The target is a TIGR02646 family protein from Bacillota.

Target sequence: MIKITKKREPRKLLEYRRLPGASYENMDGHLKQIILEHLLEEQGHLCAYCMRRIPETRKLPAGVSGATIEHWFPRNPESKEDHGQGLDYKNMLAVCSGNRGCGDKRNLTCDAKRGNQQLTVNPCNTETLRSITYTSNGYIKSSNPIIDRDLNTYLNLNCEAISLPETRKQVLNALIQDIRKHHPTGDIKQYCQRKLNQINNMDDIKIPFSGILIWWLEKHAKG

Starting binder: MDLARVYDLIYQQEESPERIEKGLSKEGLIKKAIAILRKEAKALNYTPEEVEKAIKVIREYYEKR

The predicted pose of the binder on its target:
């Protein structure tokens, strides 16, 4: 999981929010698609939670969606009168399907696992991300037990059935092999800092599962 | 089986570090996607019919490119 910097909302969402009786439930699919494309651009076309690739809509067959709009702060059913909470762009994320079709709740991830569970971990809030670490085997964890529960239980980001840890491990091992090829005997600190800067300067298309790369590079750029 | 998940497997292989480093052929990418699918099918108790349908989607994707 990496920081998401919220950009300006789509103008069409602003215009819609000003209409009498505007709600998320009544929003048409065209406006939802505009919002989703905006979210994906600011997220580097990655799921906000598991960081898998979400392809651009033009690369998917008609009728196949790679993502849905997630409300990080769940909408309260008792407060679905228009307080603007369901239409707050800063509260919206693009997320993957979370294996929603699998039928077994234990193997759901991301939004599909979370449902309406309140989270503390928030990709838009750097304070909630600082304690996130990884193992060399690709497992995500936190020394903060509240954040760790969000990652492991509420979002199920270590789901082995869809190879989430194994995929992060492969991404990390590829980085380590690349470093060994370029610096077989040397101090890697400068290389790690340059690579970290390169990853952090990516904008429209980010590296899938790059959270473990950033964590590893930050650790080795200092030491 | 979720059709979105089948496309996740395809795109995961297209962007995999192994593809970039090894320069896997179209056939190599197909084989790898199917191997991951079969592992997931076992873990998630997919039926043989679901697996064959998903394999067909993977092959058709690469045949059109």
């Amino acid at each position: 999981m990496i920081k998401i910097t919220k950009k300006r909302e789509p103008r069409k969402l602003l215009e819609y929010r000003r209409l009498p009786g505007a709600s998320y439930e009544n929003m048409d699919g065209h406006l939802k698609q505009i919002i989703l494309e905006h979210l994906l651009e600011e997220q580097g076309h990655l799921c906000a939670y598991c960081m898998r690739r979400i392809p651009e809509t033009r690369k998917l067959p008609a009728g196949v969606s790679g993502a849905t709009i997630e409300h990080w702060f769940p909408r309260n059913p008792e407060s679905k009168e228009d307080h603007g909470q369901g239409l707050d762009y800063k509260n919206m994320l693009a997320v993957c399907s979370g294996n929603r079709g699998c039928g077994d709740k234990r193997n759901l991830t991301c939004d599909a696992k979370r449902g309406n569970q309140q989270l503390t971990v928030n990709p838009c809030n750097t304070e909630t991300l600082r304690s996130i670490t990884y193992t060399s085997n690709g497992y995500i964890k936190s020394s903060n037990p509240i954040i760790d529960r969000d990652l492991n239980t509420y979002l199920n980001l270590n789901c082995e059935a869809i190879s989430l840890p194994e995929t992060r491990k492969q991404v990390l091992n590829a980085l380590i092999q690349d470093i060994r090829k370029h610096h077989p005997t040397g101090d890697i600190k400068q290389y790690c800092q340059r690579k970290l800067n390169q990853i952090n300067n990516m904008d429209d298309i980010k590296i899938p599962f790059s959270g473990i790369l950033i964590w590893w590079l930050e650790k080795h750029a200092k030491g | 089986m979720d059709l979105a998940r089948v496309y996740d497997l395809i795109y995961q292989q297209e962007e995999s570090p192994e593809r970039i480093e090894k320069g896997l052929s179209k056939e190599g990418l197909i084989k790898k996607a199917i191997a991951i699918l079969r592992k997931e099918a076992k873990a998630l108790n997919y039926t043989p019919e679901e697996v064959e349908k998903a394999i067909k989607v993977i092959r058709e994707y690469y045949e059109k490119r």

Every structure and outcome here is a computed prediction, and none is a laboratory measurement.

Predicted binding to the target under R38K is preserved. Position 38, in binder helix 3, makes no lasting contact with the target as arginine or lysine, and the swap keeps the positive charge. The parent sequence, meaning the best design so far, stays the same.

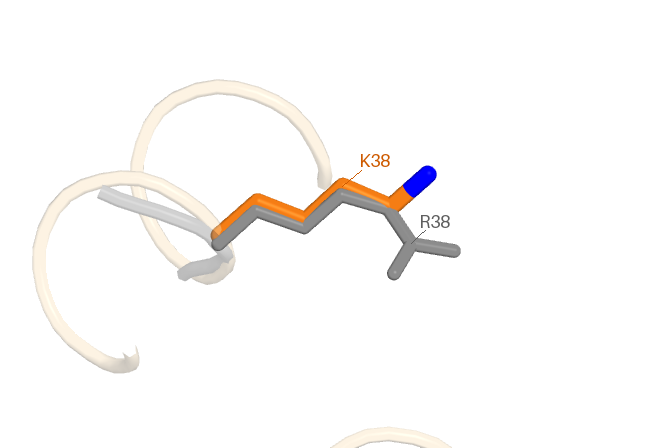
R38K, with no target residue near enough to draw; close-ups show old side chains in gray, new ones in orange and target residues in blue. These views use one predicted model apiece and draw its polar contacts as dashes; the text goes by what most predictions agree on, which may be fewer bonds.

In the D2L/Q12T mutant, the binder's modelled hold on the target is weaker. In the parent, D2 in the N-terminal loop hydrogen-bonds to target S97, and Q12 in helix 1 to target T167. Leucine's side chain cannot hydrogen-bond, and threonine has less reach than glutamine. Either could matter, but the mutant cannot be placed reliably on the target. Neither mutation is kept.

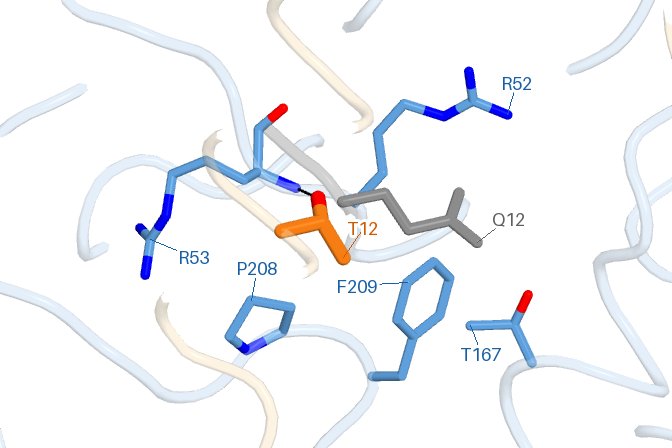
Q12T with target R52, R53, T167, P208 and F209.

Think of Y7V as neutral for predicted binding. Y7 in binder helix 1 lies against target L60 and P61. Valine keeps that contact and also meets target P55, which suggests that this nonpolar patch accepts a hydrophobic side chain without a ring. The parent keeps Y7.

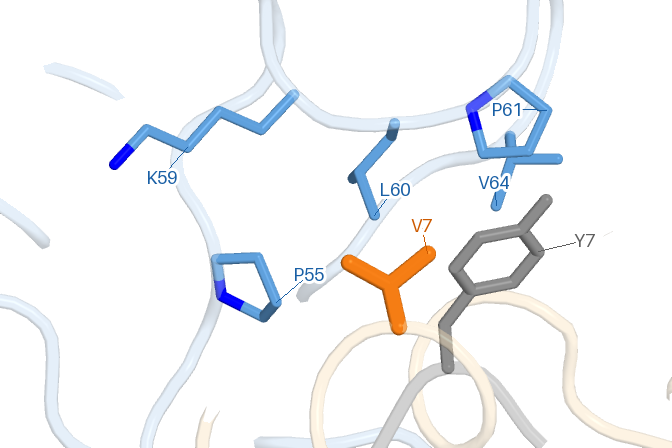
Y7V with target P55, K59, L60, P61 and V64.

Once I36R is introduced, the predicted interaction strengthens greatly. The contacts do not explain this: neither side chain at this helix 3 position engages the target consistently, and binder D2 even loses its hydrogen bond to target S97. Arginine may suit an exposed position better than isoleucine, but that is conjecture. This mutant becomes the parent sequence.

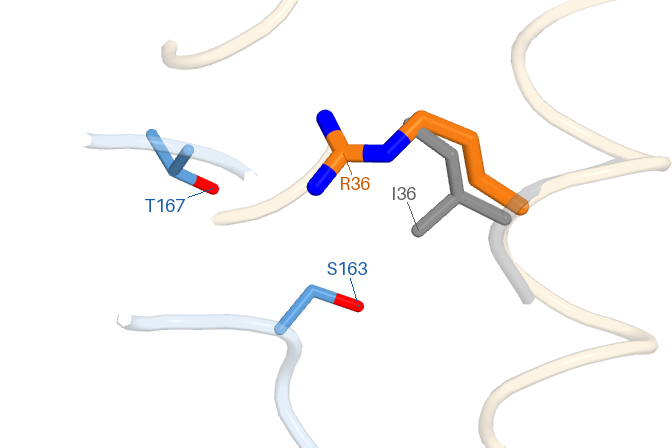
I36R with target S163 and T167.

With E40Q, the binder is predicted to underperform the parent sequence. Glutamine removes a negative charge from helix 3 but rests against target I162 just as glutamate does. Elsewhere, binder L44 loses target A161, while binder Y11 settles against target K59 and the backbone of binder A43 hydrogen-bonds to target N107. These mixed shifts offer no clear cause. E40 stays.

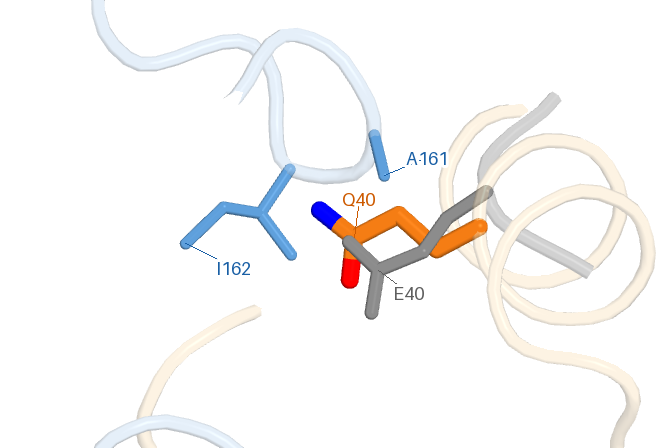
E40Q with target A161 and I162.

Given P17V, predicted binding drops. P17 in binder helix 2 sits against target A174, whereas valine finds no stable partner. Binder I20 takes over A174 and binder R19 meets target I207. Proline's rigid ring may therefore help set how this helix lies on the target. The parent keeps P17.

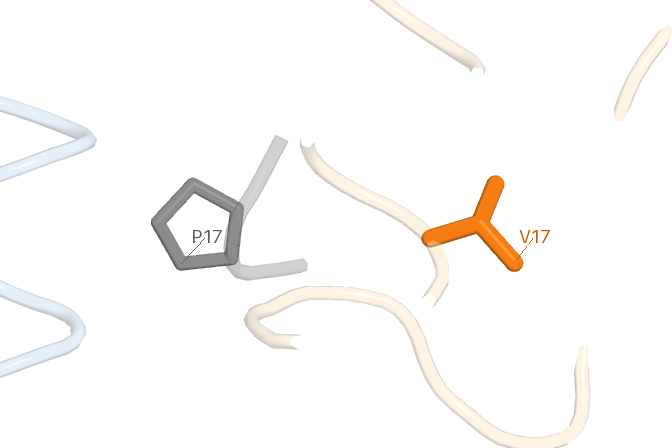
P17V, with the old binder laid onto the new pose and no target residue near enough to draw.

Modelled binding under R36Q/E40R is essentially maintained. In binder helix 3, Q36 gains a hydrogen bond to target S163, and R40 still leans on target I162. Binder P17 adds target V171, the A43 backbone bonds to target N107, and binder R5 is no longer close to the like-charged target R52. In this pairing, neither arginine at 36 nor a negative charge at 40 is essential, though the mutations may offset each other. The parent is unchanged.

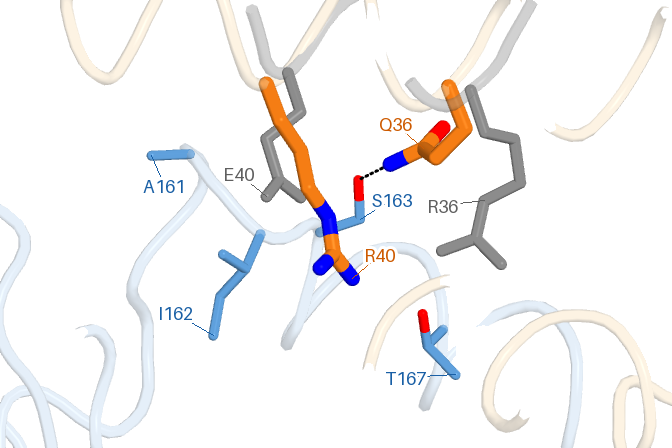
R36Q and E40R with target A161, I162, S163 and T167.

In the Y11V mutant, the predicted hold on the target is weaker. Y11 in binder helix 1 lies against target P55 and hydrogen-bonds to the backbone of target K59. Valine touches target R53 and P55 but loses that bond. Unlike position 7, this site appears to need tyrosine's reach and hydroxyl group. Y11 stays.

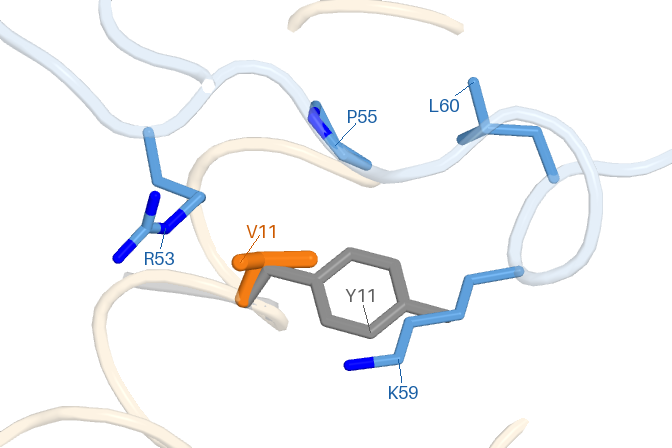
Y11V with target R53, P55, K59 and L60.

L3H/A4V/R5I/R36L amounts to a large downgrade in predicted binding. In the parent's helix 1, L3 contacts target V64, A4 grazes target V64 and S65, and R5 sits near target R52; R36 has no regular partner. The mutant has no dependable modelled position. A polar histidine beside V64, crowding at position 4 or a hydrophobic residue returning to 36 could each outweigh any relief of charge repulsion at position 5. None of the mutations is kept.

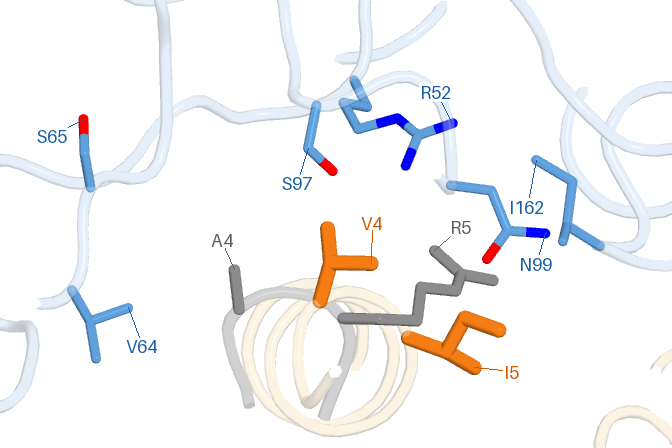
A4V and R5I, with the mutant laid onto the earlier design's pose, beside target R52, V64, S65, S97, N99 and I162.

Once A4S/R19S/E21R/E63A is introduced, the modelled interaction strengthens. Binder S4 brushes target V64 and S65 as alanine did, and now S97 too, so a small polar side chain seems to fit here. R21 in helix 2 lightly meets target Q177, where glutamate had no steady partner. Positions 19 (helix 2) and 63 (helix 4) make no lasting contact before or after. Such faint changes explain little, and no single mutation can be credited. All four enter the parent sequence.

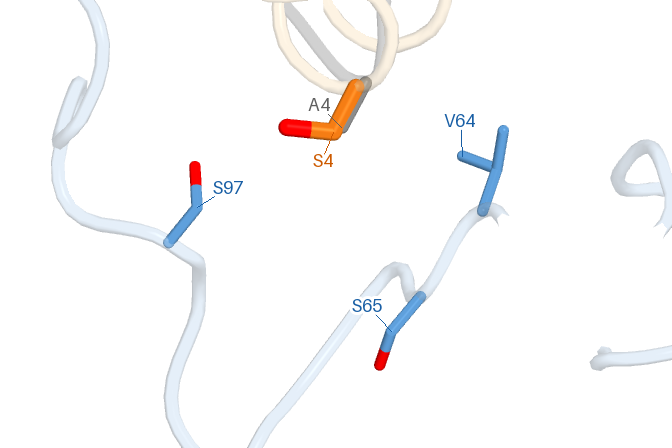
A4S with target V64, S65 and S97.

With Q12E/E40Q, the binder is predicted to fall far short of the parent sequence. Binder position 12 trades its hydrogen bond to target T167 for a salt bridge with target R52, and Q40 stays against target I162. Binder L44 shifts from target A161 to C102, and the A43 backbone bonds to target N107. The earlier loss with E40Q makes it the likelier cause, but this pair cannot settle that. The parent is unchanged.

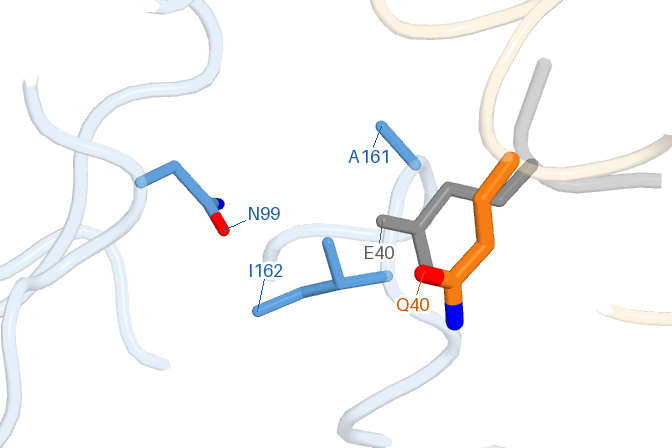
E40Q with target N99, A161 and I162.

Given L3I/Y7A, predicted binding drops sharply. In the parent, these helix 1 residues cover target V64, L60 and P61; the mutant yields no trustworthy placement. Valine is tolerated at position 7, so alanine may simply be too small to cover the patch, although isoleucine's different branching at position 3 could contribute. Both mutations are discarded.

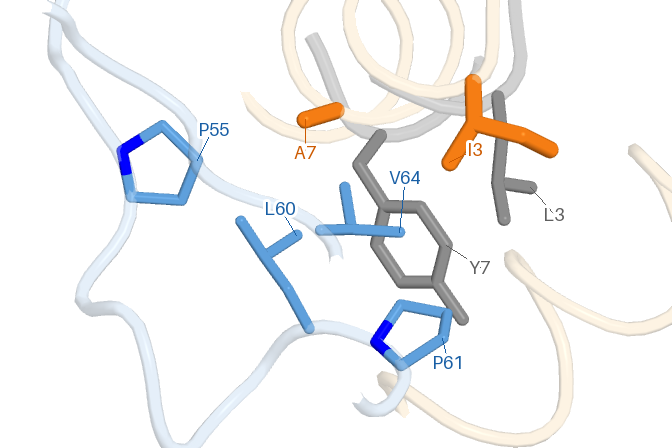
L3I and Y7A with target P55, L60, P61 and V64.

Predicted binding under E40Q alone, now in the current parent, is severely impaired. Contact with target I162 persists and binder S4 gains a hydrogen bond to target S97, so the contacts again fail to account for the loss. Still, this mutation by itself could explain the Q12E/E40Q result. E40 stays.

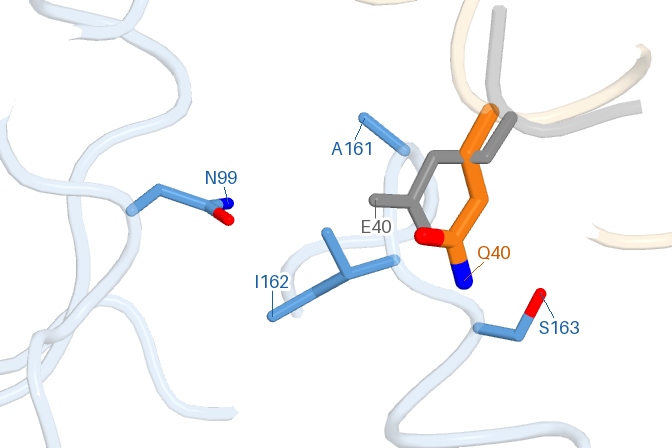
E40Q with target N99, A161, I162 and S163.

In the Q12E/Q13A mutant, the binder's computed hold on the target is stronger. In place of glutamine's hydrogen bond to target T167, E12 forms a salt bridge with target R52 and lies against target F209. Binder L44 adds target C102. Neighboring position 13 in helix 1 has no steady partner as either residue. An acid facing R52 is a plausible source of the gain, though Q12E is not tested alone. This mutant becomes the parent sequence.

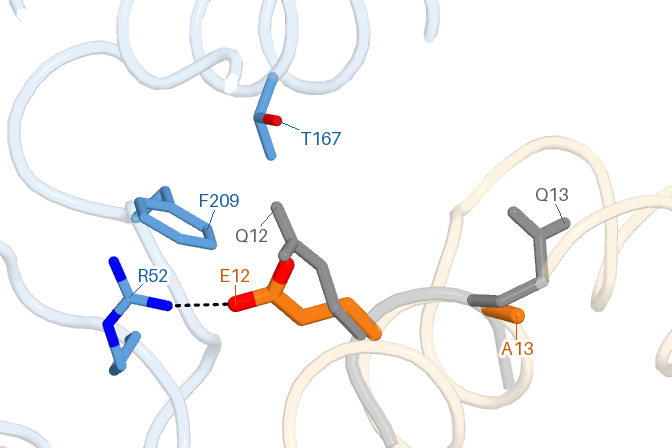
Q12E and Q13A with target R52, T167 and F209.

Think of Y7A/P17I/K39R/E40P as a major downgrade to predicted binding. In the parent, Y7 covers target L60 and P61, P17 meets target V171 and A174, K39 skims target S163, and E40 rests on target I162. The mutant's position is too uncertain to read contacts from. It shrinks or reshapes side chains on separate target patches and puts a proline into helix 3, which may distort it. The causes cannot be separated, and nothing is carried forward.

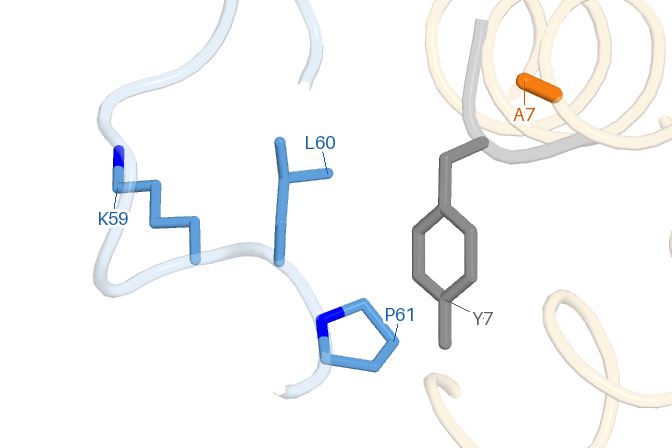
Y7A, with the mutant laid onto the earlier design's pose, beside target K59, L60 and P61.

The best design is the Q12E/Q13A mutant, which differs from the start by A4S, Q12E, Q13A, R19S, E21R, I36R and E63A. It is predicted to bind far better than the starting binder, with a confidently modelled interface.

Final sequence: MDLSRVYDLIYEAEESPESIRKGLSKEGLIKKAIARLRKEAKALNYTPEEVEKAIKVIREYYAKR

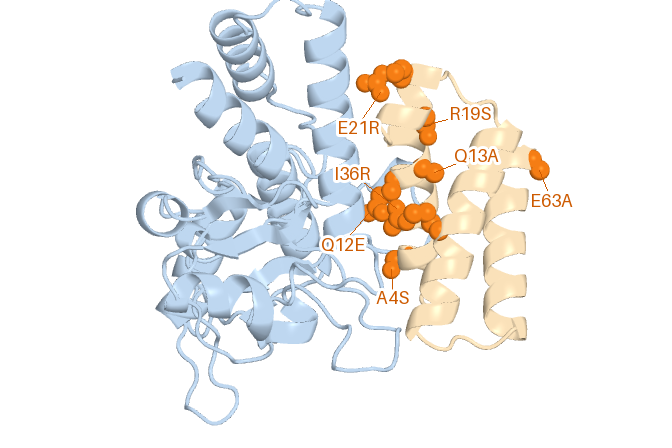
The whole final complex, with the target in pale blue, the binder in pale orange and side chains that differ from the start as orange spheres.

The predictions favor a binder whose helix 1 combines acidic and hydrophobic side chains. Binder D8 and E12 pair with target R52, and binder E15 with target R53, although D8 and E15 are never varied. Binder L3 and Y7 cover target V64, L60 and P61; valine also serves at 7, while both mutants with alanine there fare much worse. Position 11 favors tyrosine, which spans target P55 and the K59 backbone, and small alanine or serine fits at 4.

Beyond helix 1, the predictions favor binder P17 against target V171 and A174, binder E40 against target I162, and nonpolar binder A43, L44 and Y46 around target A161, N107 and C102. Position 36 does well with a long polar side chain, arginine or, alongside R40, glutamine, despite arginine's lack of steady contact. The clearest mutations to avoid are Y11V, P17V and E40Q, each of which lowers predicted binding on its own.